Engineer: The target is the ubiquinone biosynthesis accessory factor UbiJ, from Pseudomonadota.

Target sequence: MKTNPQPSRAVALMEITARAVLASREGVVGFADRVADIYLTTVPVDQQRVKFRPMVGDIQQISAAQKANRQTVDRLIKGEVLSFPIDLEDAWVLALPEPHQADALRMLSGRLGLLPAKARSPREAMESVADATRAYADFIARMAPIMADGVIDSRDQPYLKPALTELADLQAALASLQAQLTAALPGEGGKVIPMRGAA

Starting nanobody, numbered sequentially along the chain: QVQLAESGGGLVQPGGSLRLSCSASGGFFNFWRIGWYRQAPGKQRELVASIVSIPGDTTNYADSVKGRFTISRDNVEKRVYLEMNNLKPEDTAVYYCNARDFDGNYWGQGTQVTVSS

Structure prediction before any mutation:
Amino acid sequence: MKTNPQPSRAVALMEITARAVLASREGVVGFADRVADIYLTTVPVDQQRVKFRPMVGDIQQISAAQKANRQTVDRLIKGEVLSFPIDLEDAWVLALPEPHQADALRMLSGRLGLLPAKARSPREAMESVADATRAYADFIARMAPIMADGVIDSRDQPYLKPALTELADLQAALASLQAQLTAALPGEGGKVIPMRGAA
Amino acid sequence: QVQLAESGGGLVQPGGSLRLSCSASGGFFNFWRIGWYRQAPGKQRELVASIVSIPGDTTNYADSVKGRFTISRDNVEKRVYLEMNNLKPEDTAVYYCNARDFDGNYWGQGTQVTVSS
């Protein structure tokens, strides 16, 4: 239980990052390389305000760039820079290994009053509707014994985890369907995103 | 121990095509970065192409191969490919598959590609 005010957005993200780094064998080296790779390839070059060095060329050139990029990331984690660059946040969060990426998404969304949901693997639209329908039915079946007394409380304890599992499945199915509908809108891509690896 | 295995190298004439394949024991889903490097005789190993594993995957290419080579990942077959088109003599090298997770950086044994008339 915390007795202090909730930390700022950047401090909370760095606390999660510190735990992720401690949990991995490559530590800050692996994390920094991933952050820099994502940032350099997803942010347009003319909009890049963080001065990561491109990790290209021979192994010696790549190693030198990685060393410089690691120092940049390490200073951010340690709070040695006055502000966290907002344009770096996407790459930073995507670079986190699980379960720390999920923790970061939950924290960031919760600060804005949102609940995070990640889409499952892409599917054709009809399969996504069927998945959502099945997930809804499974969730309702798990809720039946909980709803028997009209309240959700600790007396429902043997049923709570199964219901939460099905709820997570339903949330994932709906997020996948939403992504497919959004991708099909005219002027916002106008195409269905193909399923990767589908037979 | 993670083991990577390359295949698909060989001898090809200039302008030809090859597809290199890499497999990993246990598949590729735990690697945040997968790539192809090459080493010509007397030169240091250099990056050819890479995938960083995020939603939608992000690819990067050496300038010398951009537009001619394509890296891709097939999650069903548990393979990573390098499609090499319009091959040139300067593409002659040993090609290495590389994969990186949060615990280590792993290399294959290499496969020879020779572009010669």

Analyst: Every structure and outcome here is a computed prediction, unverified by measurement.

Engineer: I only have budget for edits that improve binding. Does tyrosine in place of the binder's Phe102 qualify?

Analyst: It doesn't; predicted binding goes down. Phe102, in CDR3, rests against the target's Arg34 and Pro97, while the tyrosine variant has no reliable placement. The added hydroxyl may be hard to accommodate there.

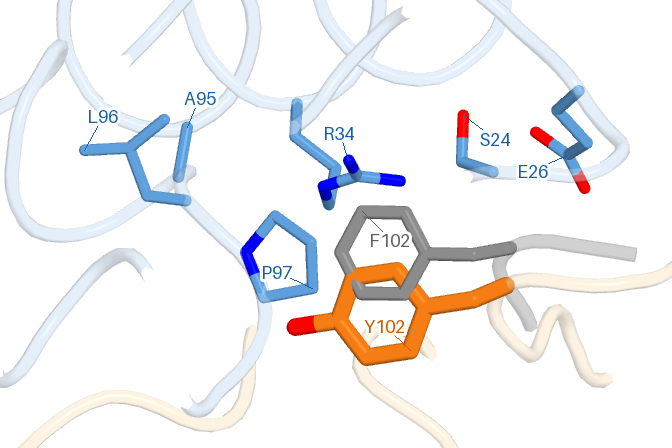
Tyrosine (orange) in place of Phe102 (gray), with target residues in blue, including Glu26, Arg34 and Pro97. Each close-up shows one of several predicted models, with close polar atoms joined by dashes; the text follows the consensus of the predictions, so the two can differ.

Engineer: Does phenylalanine in place of the binder's Pro55 make a better or a worse binder?

Analyst: A far worse one, by prediction. This CDR2 proline only grazes the target's Leu94, and with phenylalanine the complex becomes uncertain. Proline restricts the backbone, so its value may lie in shaping the loop.

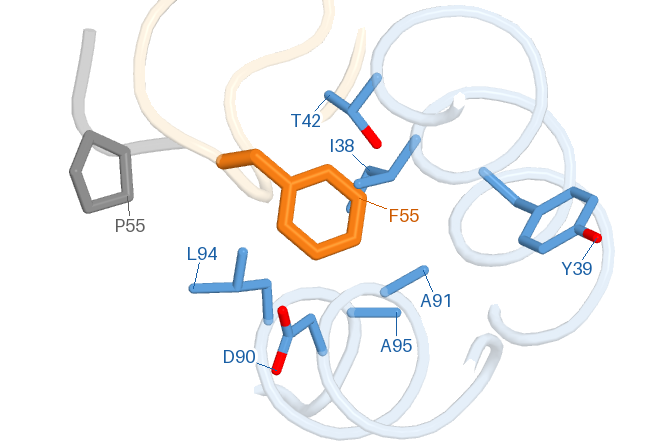
Phenylalanine in place of Pro55, laid onto the parent's pose near target Ile38, Thr42 and Leu94.

Engineer: If the parent acquires leucine in place of Val52, which way does binding move?

Analyst: Upward, most likely. In CDR2, valine reaches only the target's Asp37, whereas leucine also meets Ile38 and Thr41. The binder's Asn60 gains contact with target Thr41, though its Ile54 loses target Leu94. The longer hydrophobic side chain seems to cover this helix better. This variant becomes the parent.

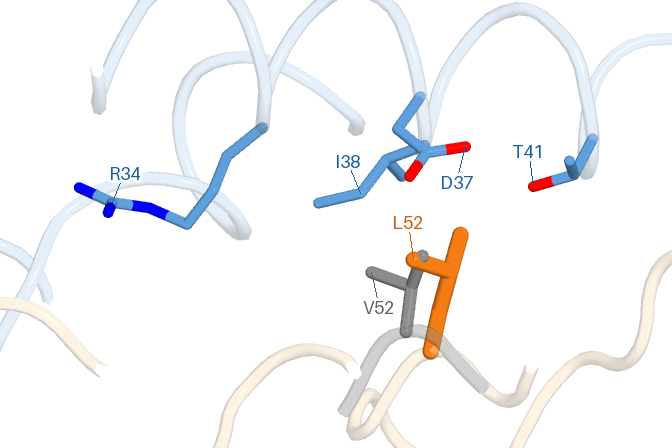
Leucine in place of Val52, beside target Asp37, Ile38 and Thr41.

Engineer: Should alanine in place of the binder's Ser53 bind worse than the parent?

Analyst: Yes, it is expected to bind worse. This CDR2 serine has no consistent target contact, yet the alanine variant cannot be placed with confidence. The contacts don't explain it; perhaps the hydroxyl supports the loop.

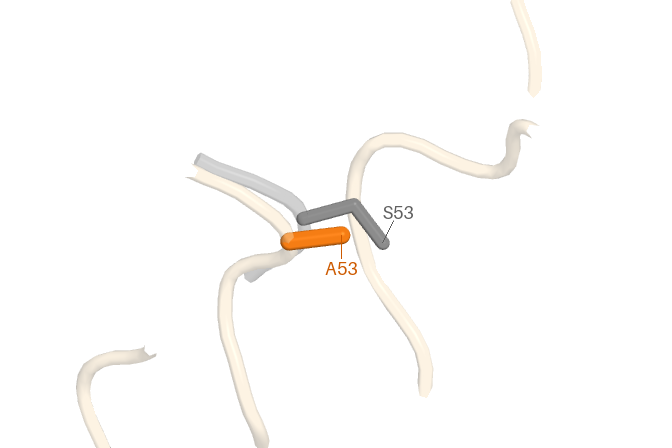
Alanine in place of Ser53, with no target residue close enough to draw.

Engineer: Does lysine in place of the binder's Thr58 qualify as an improvement?

Analyst: It qualifies; predicted binding goes up. The CDR2 threonine now only skims the target's Thr41 and Thr42, while lysine settles against Thr41. No salt bridge appears, so the benefit plausibly comes from its hydrocarbon stem. Lys58 joins Leu52 in the parent.

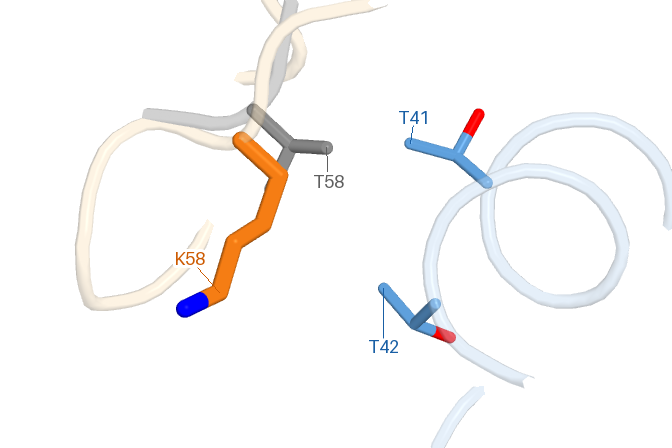
Lysine in place of Thr58, beside target Thr41 and Thr42.

Engineer: Is the binder better or worse with leucine in place of its Asp103?

Analyst: Much worse, as modelled. Asp103, in CDR3, lies against the target's Arg25, and the leucine variant finds no dependable binding position. A carboxylate complements arginine's positive charge, which leucine cannot do.

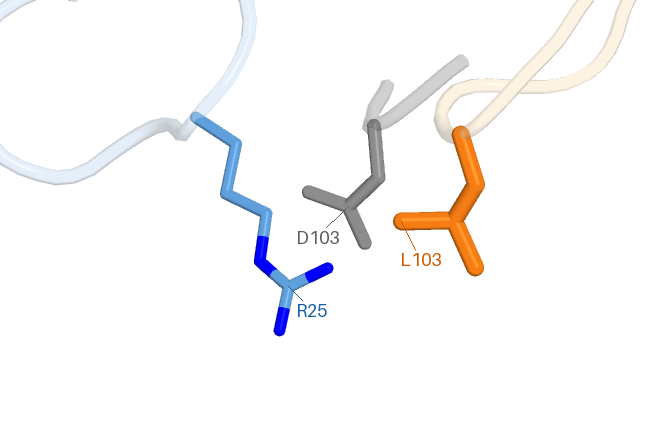
Leucine in place of Asp103, near target Arg25.

Engineer: Suppose the parent takes proline in place of Leu52. Where does binding go?

Analyst: Sharply downward, most likely. Leucine spans the target's Asp37, Ile38 and Thr41; with proline, the arrangement of the complex is unclear. Proline has less reach and no backbone NH, so it may both remove packing and distort CDR2.

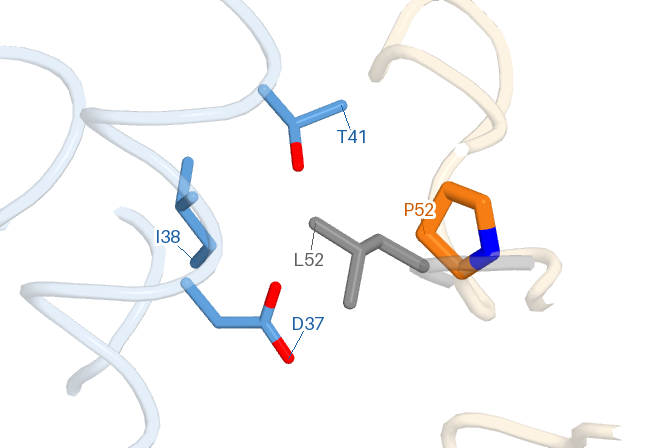
Proline in place of Leu52, laid onto the parent's pose beside target Asp37, Ile38 and Thr41.

Engineer: Would lysine in place of the binder's Arg33 fall behind the parent?

Analyst: No, it should bind better. In CDR1, lysine keeps arginine's salt bridge to the target's Asp37 and also nestles against that residue, as the binder's Trp32 now does too. A close approach between like charges, binder Arg100 and target Arg70, disappears. The slimmer cation may allow a snugger fit. Lys33 is carried forward.

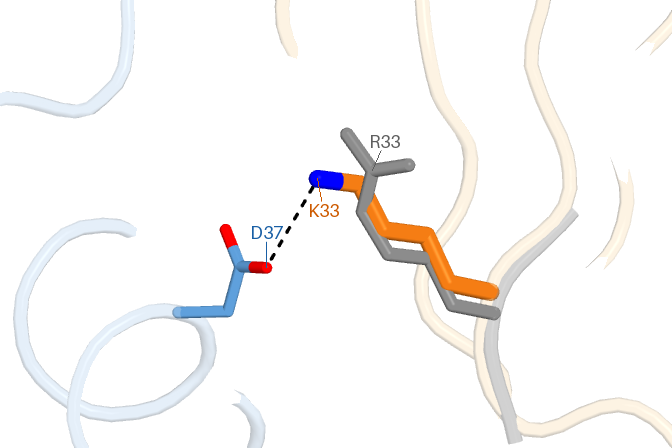
Lysine in place of Arg33, beside target Asp37.

Engineer: Does isoleucine in place of the binder's Lys58 earn a share of the budget?

Analyst: It doesn't; predicted binding is about flat. Both side chains lean on the target's Thr41, although the binder's Asn60 loses a hydrogen bond to that threonine. This suggests packing matters more than charge at position 58. The parent keeps lysine.

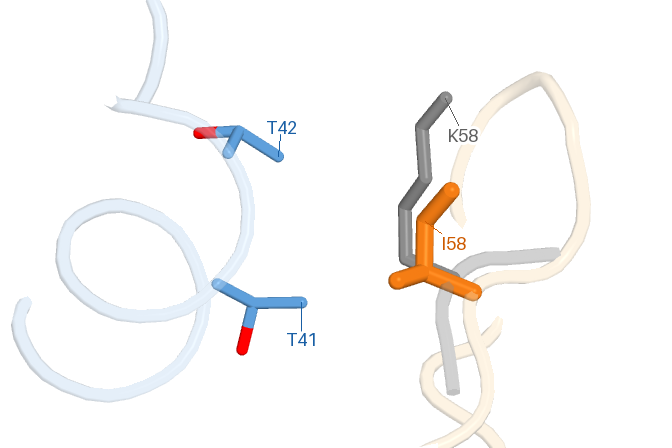
Isoleucine in place of Lys58, beside target Thr41 and Thr42.

Engineer: Does leucine in place of the binder's Ile34 help or hurt?

Analyst: Neither; computed binding stays comparable. Neither residue makes a lasting target contact from this CDR1 position, and their similar size and chemistry probably make the exchange easy. Ile34 stays.

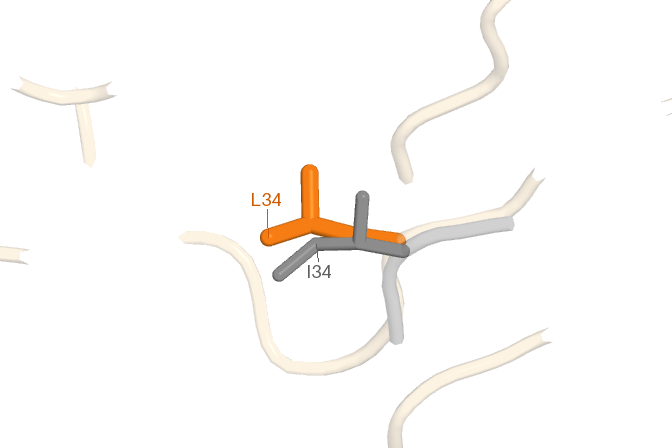
Leucine in place of Ile34, with no target residue close enough to draw.

Engineer: If the parent gets aspartate in place of Arg100, which way does binding shift?

Analyst: Downward, most likely. This CDR3 arginine forms salt bridges with the target's Glu26 and Asp33 and lies along Asp33. Aspartate holds no stable contact, and the binder's Trp32 also loses target Asp33. A short, negative side chain is a poor match for this acidic patch.

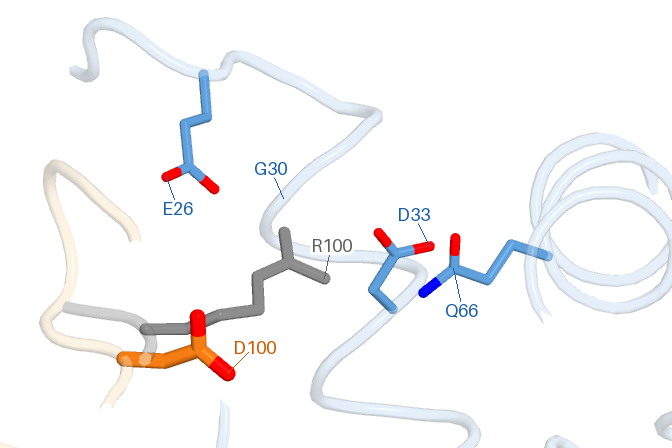
Aspartate in place of Arg100, near target Glu26, Asp33 and Gln66.

Engineer: Should I expect weaker binding with leucine in place of the binder's Pro55?

Analyst: Yes, predicted binding is far weaker than the parent's. Proline's light touch on the target's Leu94 gives way to an unresolved binding position. As with phenylalanine, a larger hydrophobic group apparently cannot stand in for the small, rigid ring.

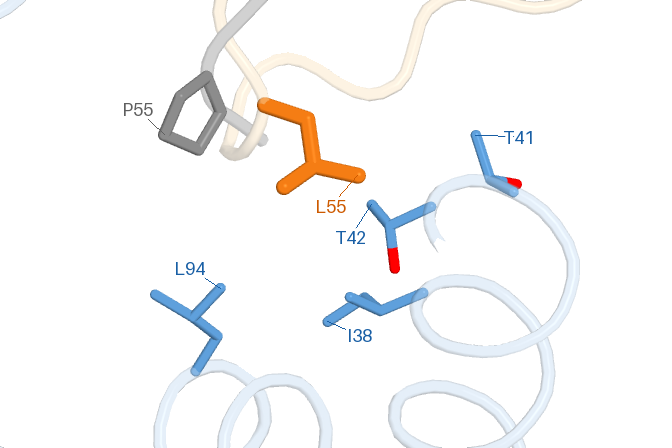
Leucine in place of Pro55, near target Ile38, Thr42 and Leu94.

Engineer: Does arginine in place of the binder's Pro55 qualify as a gain?

Analyst: It doesn't; modelled binding goes down. Arginine brushes the target's Lys118 and Ala119 instead of Leu94. Aromatic, aliphatic and charged replacements all fare worse, which points to loop shape or limited room, though these trials cannot separate the two.

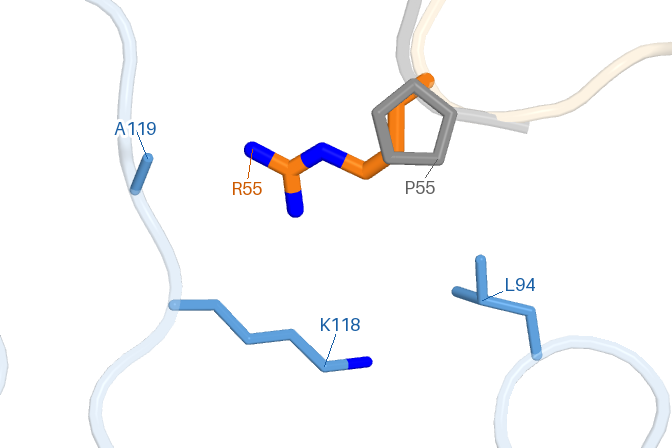
Arginine in place of Pro55, near target Leu94, Lys118 and Ala119.

Engineer: Is asparagine in place of the binder's Ile54 a change for better or worse?

Analyst: For the worse, by a large predicted margin. This CDR2 isoleucine sits against the target's Ile38. Asparagine trades that for a hydrogen bond to the backbone of target Leu94, while the binder's Leu52 loses its packing against target Thr41 and Asn60 its hydrogen bond there. The new bond seemingly cannot repay the hydrophobic contact and the disturbance nearby.

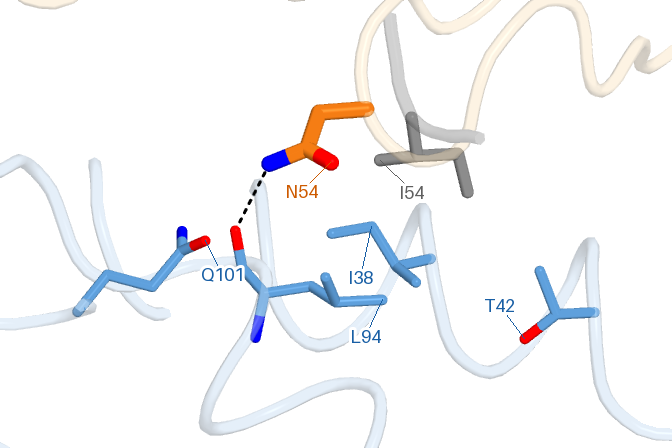
Asparagine in place of Ile54, near target Ile38, Thr42 and Leu94.

Engineer: What happens to binding if the parent acquires lysine in place of Arg100?

Analyst: It most likely drops steeply. The salt bridges to the target's Glu26 and Asp33 vanish, leaving only a glancing contact with target Gln66, and the binder's Trp32 again loses target Asp33. Since both lysine and aspartate fall short, arginine's reach and broad guanidinium group probably matter beyond charge alone.

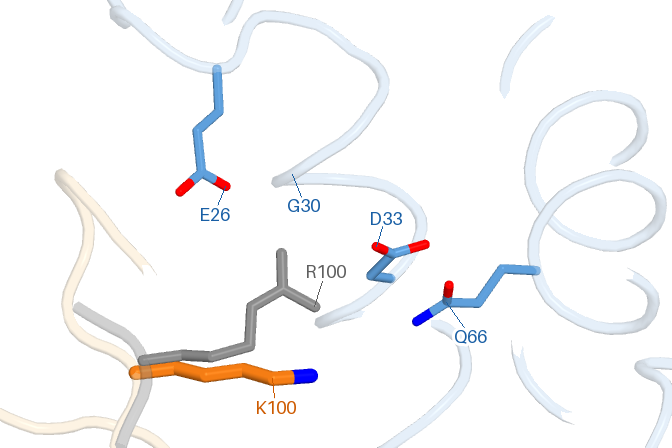
Lysine in place of Arg100, near target Glu26, Asp33 and Gln66.

Engineer: Should tyrosine in place of the binder's Trp32 bind less well than the parent?

Analyst: Yes, it is predicted to bind worse. The CDR1 tryptophan covers the target's Asp33, Arg34 and Asp37. Tyrosine keeps the last two and adds a hydrogen bond to Asp37, but loses Asp33. The wider ring appears more valuable than that bond.

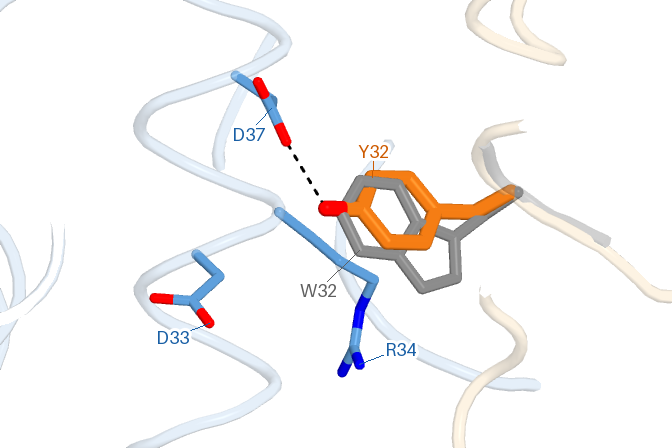
Tyrosine in place of Trp32, beside target Asp33, Arg34 and Asp37.

Engineer: Which design is best overall?

Analyst: The one carrying Lys33, Leu52 and Lys58. It is predicted to bind far better than the start, with moderate confidence in the interface.

Final sequence: QVQLAESGGGLVQPGGSLRLSCSASGGFFNFWKIGWYRQAPGKQRELVASILSIPGDKTNYADSVKGRFTISRDNVEKRVYLEMNNLKPEDTAVYYCNARDFDGNYWGQGTQVTVSS

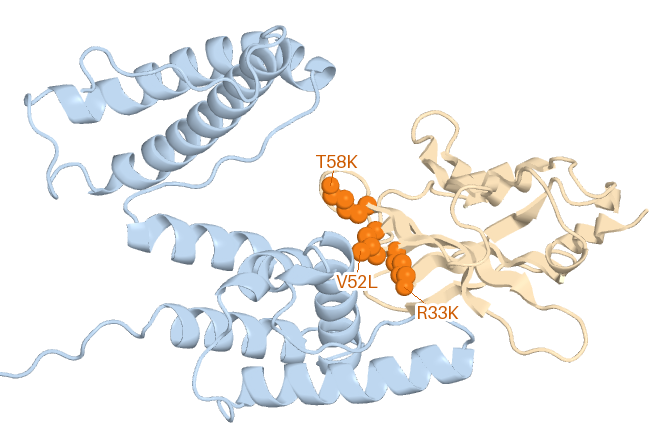
The final complex, with the target pale blue, the binder pale orange and side chains that differ from the start as orange spheres.

Engineer: What does this target want from a binder?

Analyst: The predictions favor close packing along the target helix bearing Asp33, Arg34, Asp37, Ile38 and Thr41. On the binder, that means tryptophan at 32, hydrophobic Leu52 and Ile54, and lysine or isoleucine at 58. Binder Phe102 covers target Arg34 and Pro97.

They also favor specific charge partners: binder Lys33 for target Asp37, binder Arg100 for target Glu26 and Asp33, and binder Asp103 for target Arg25. In the framework, binder Arg45 and Leu47 make backbone hydrogen bonds to target Ile59 and Gly57, and binder Asn60 bonds to target Thr41, though no trial edits them.

In the binder, the predictions argue against proline at 52, tyrosine at 102, giving up packing for a hydrogen bond at 32 or 54, and treating lysine and arginine as interchangeable. They also favor keeping Ser53 and Pro55, little as those touch the target.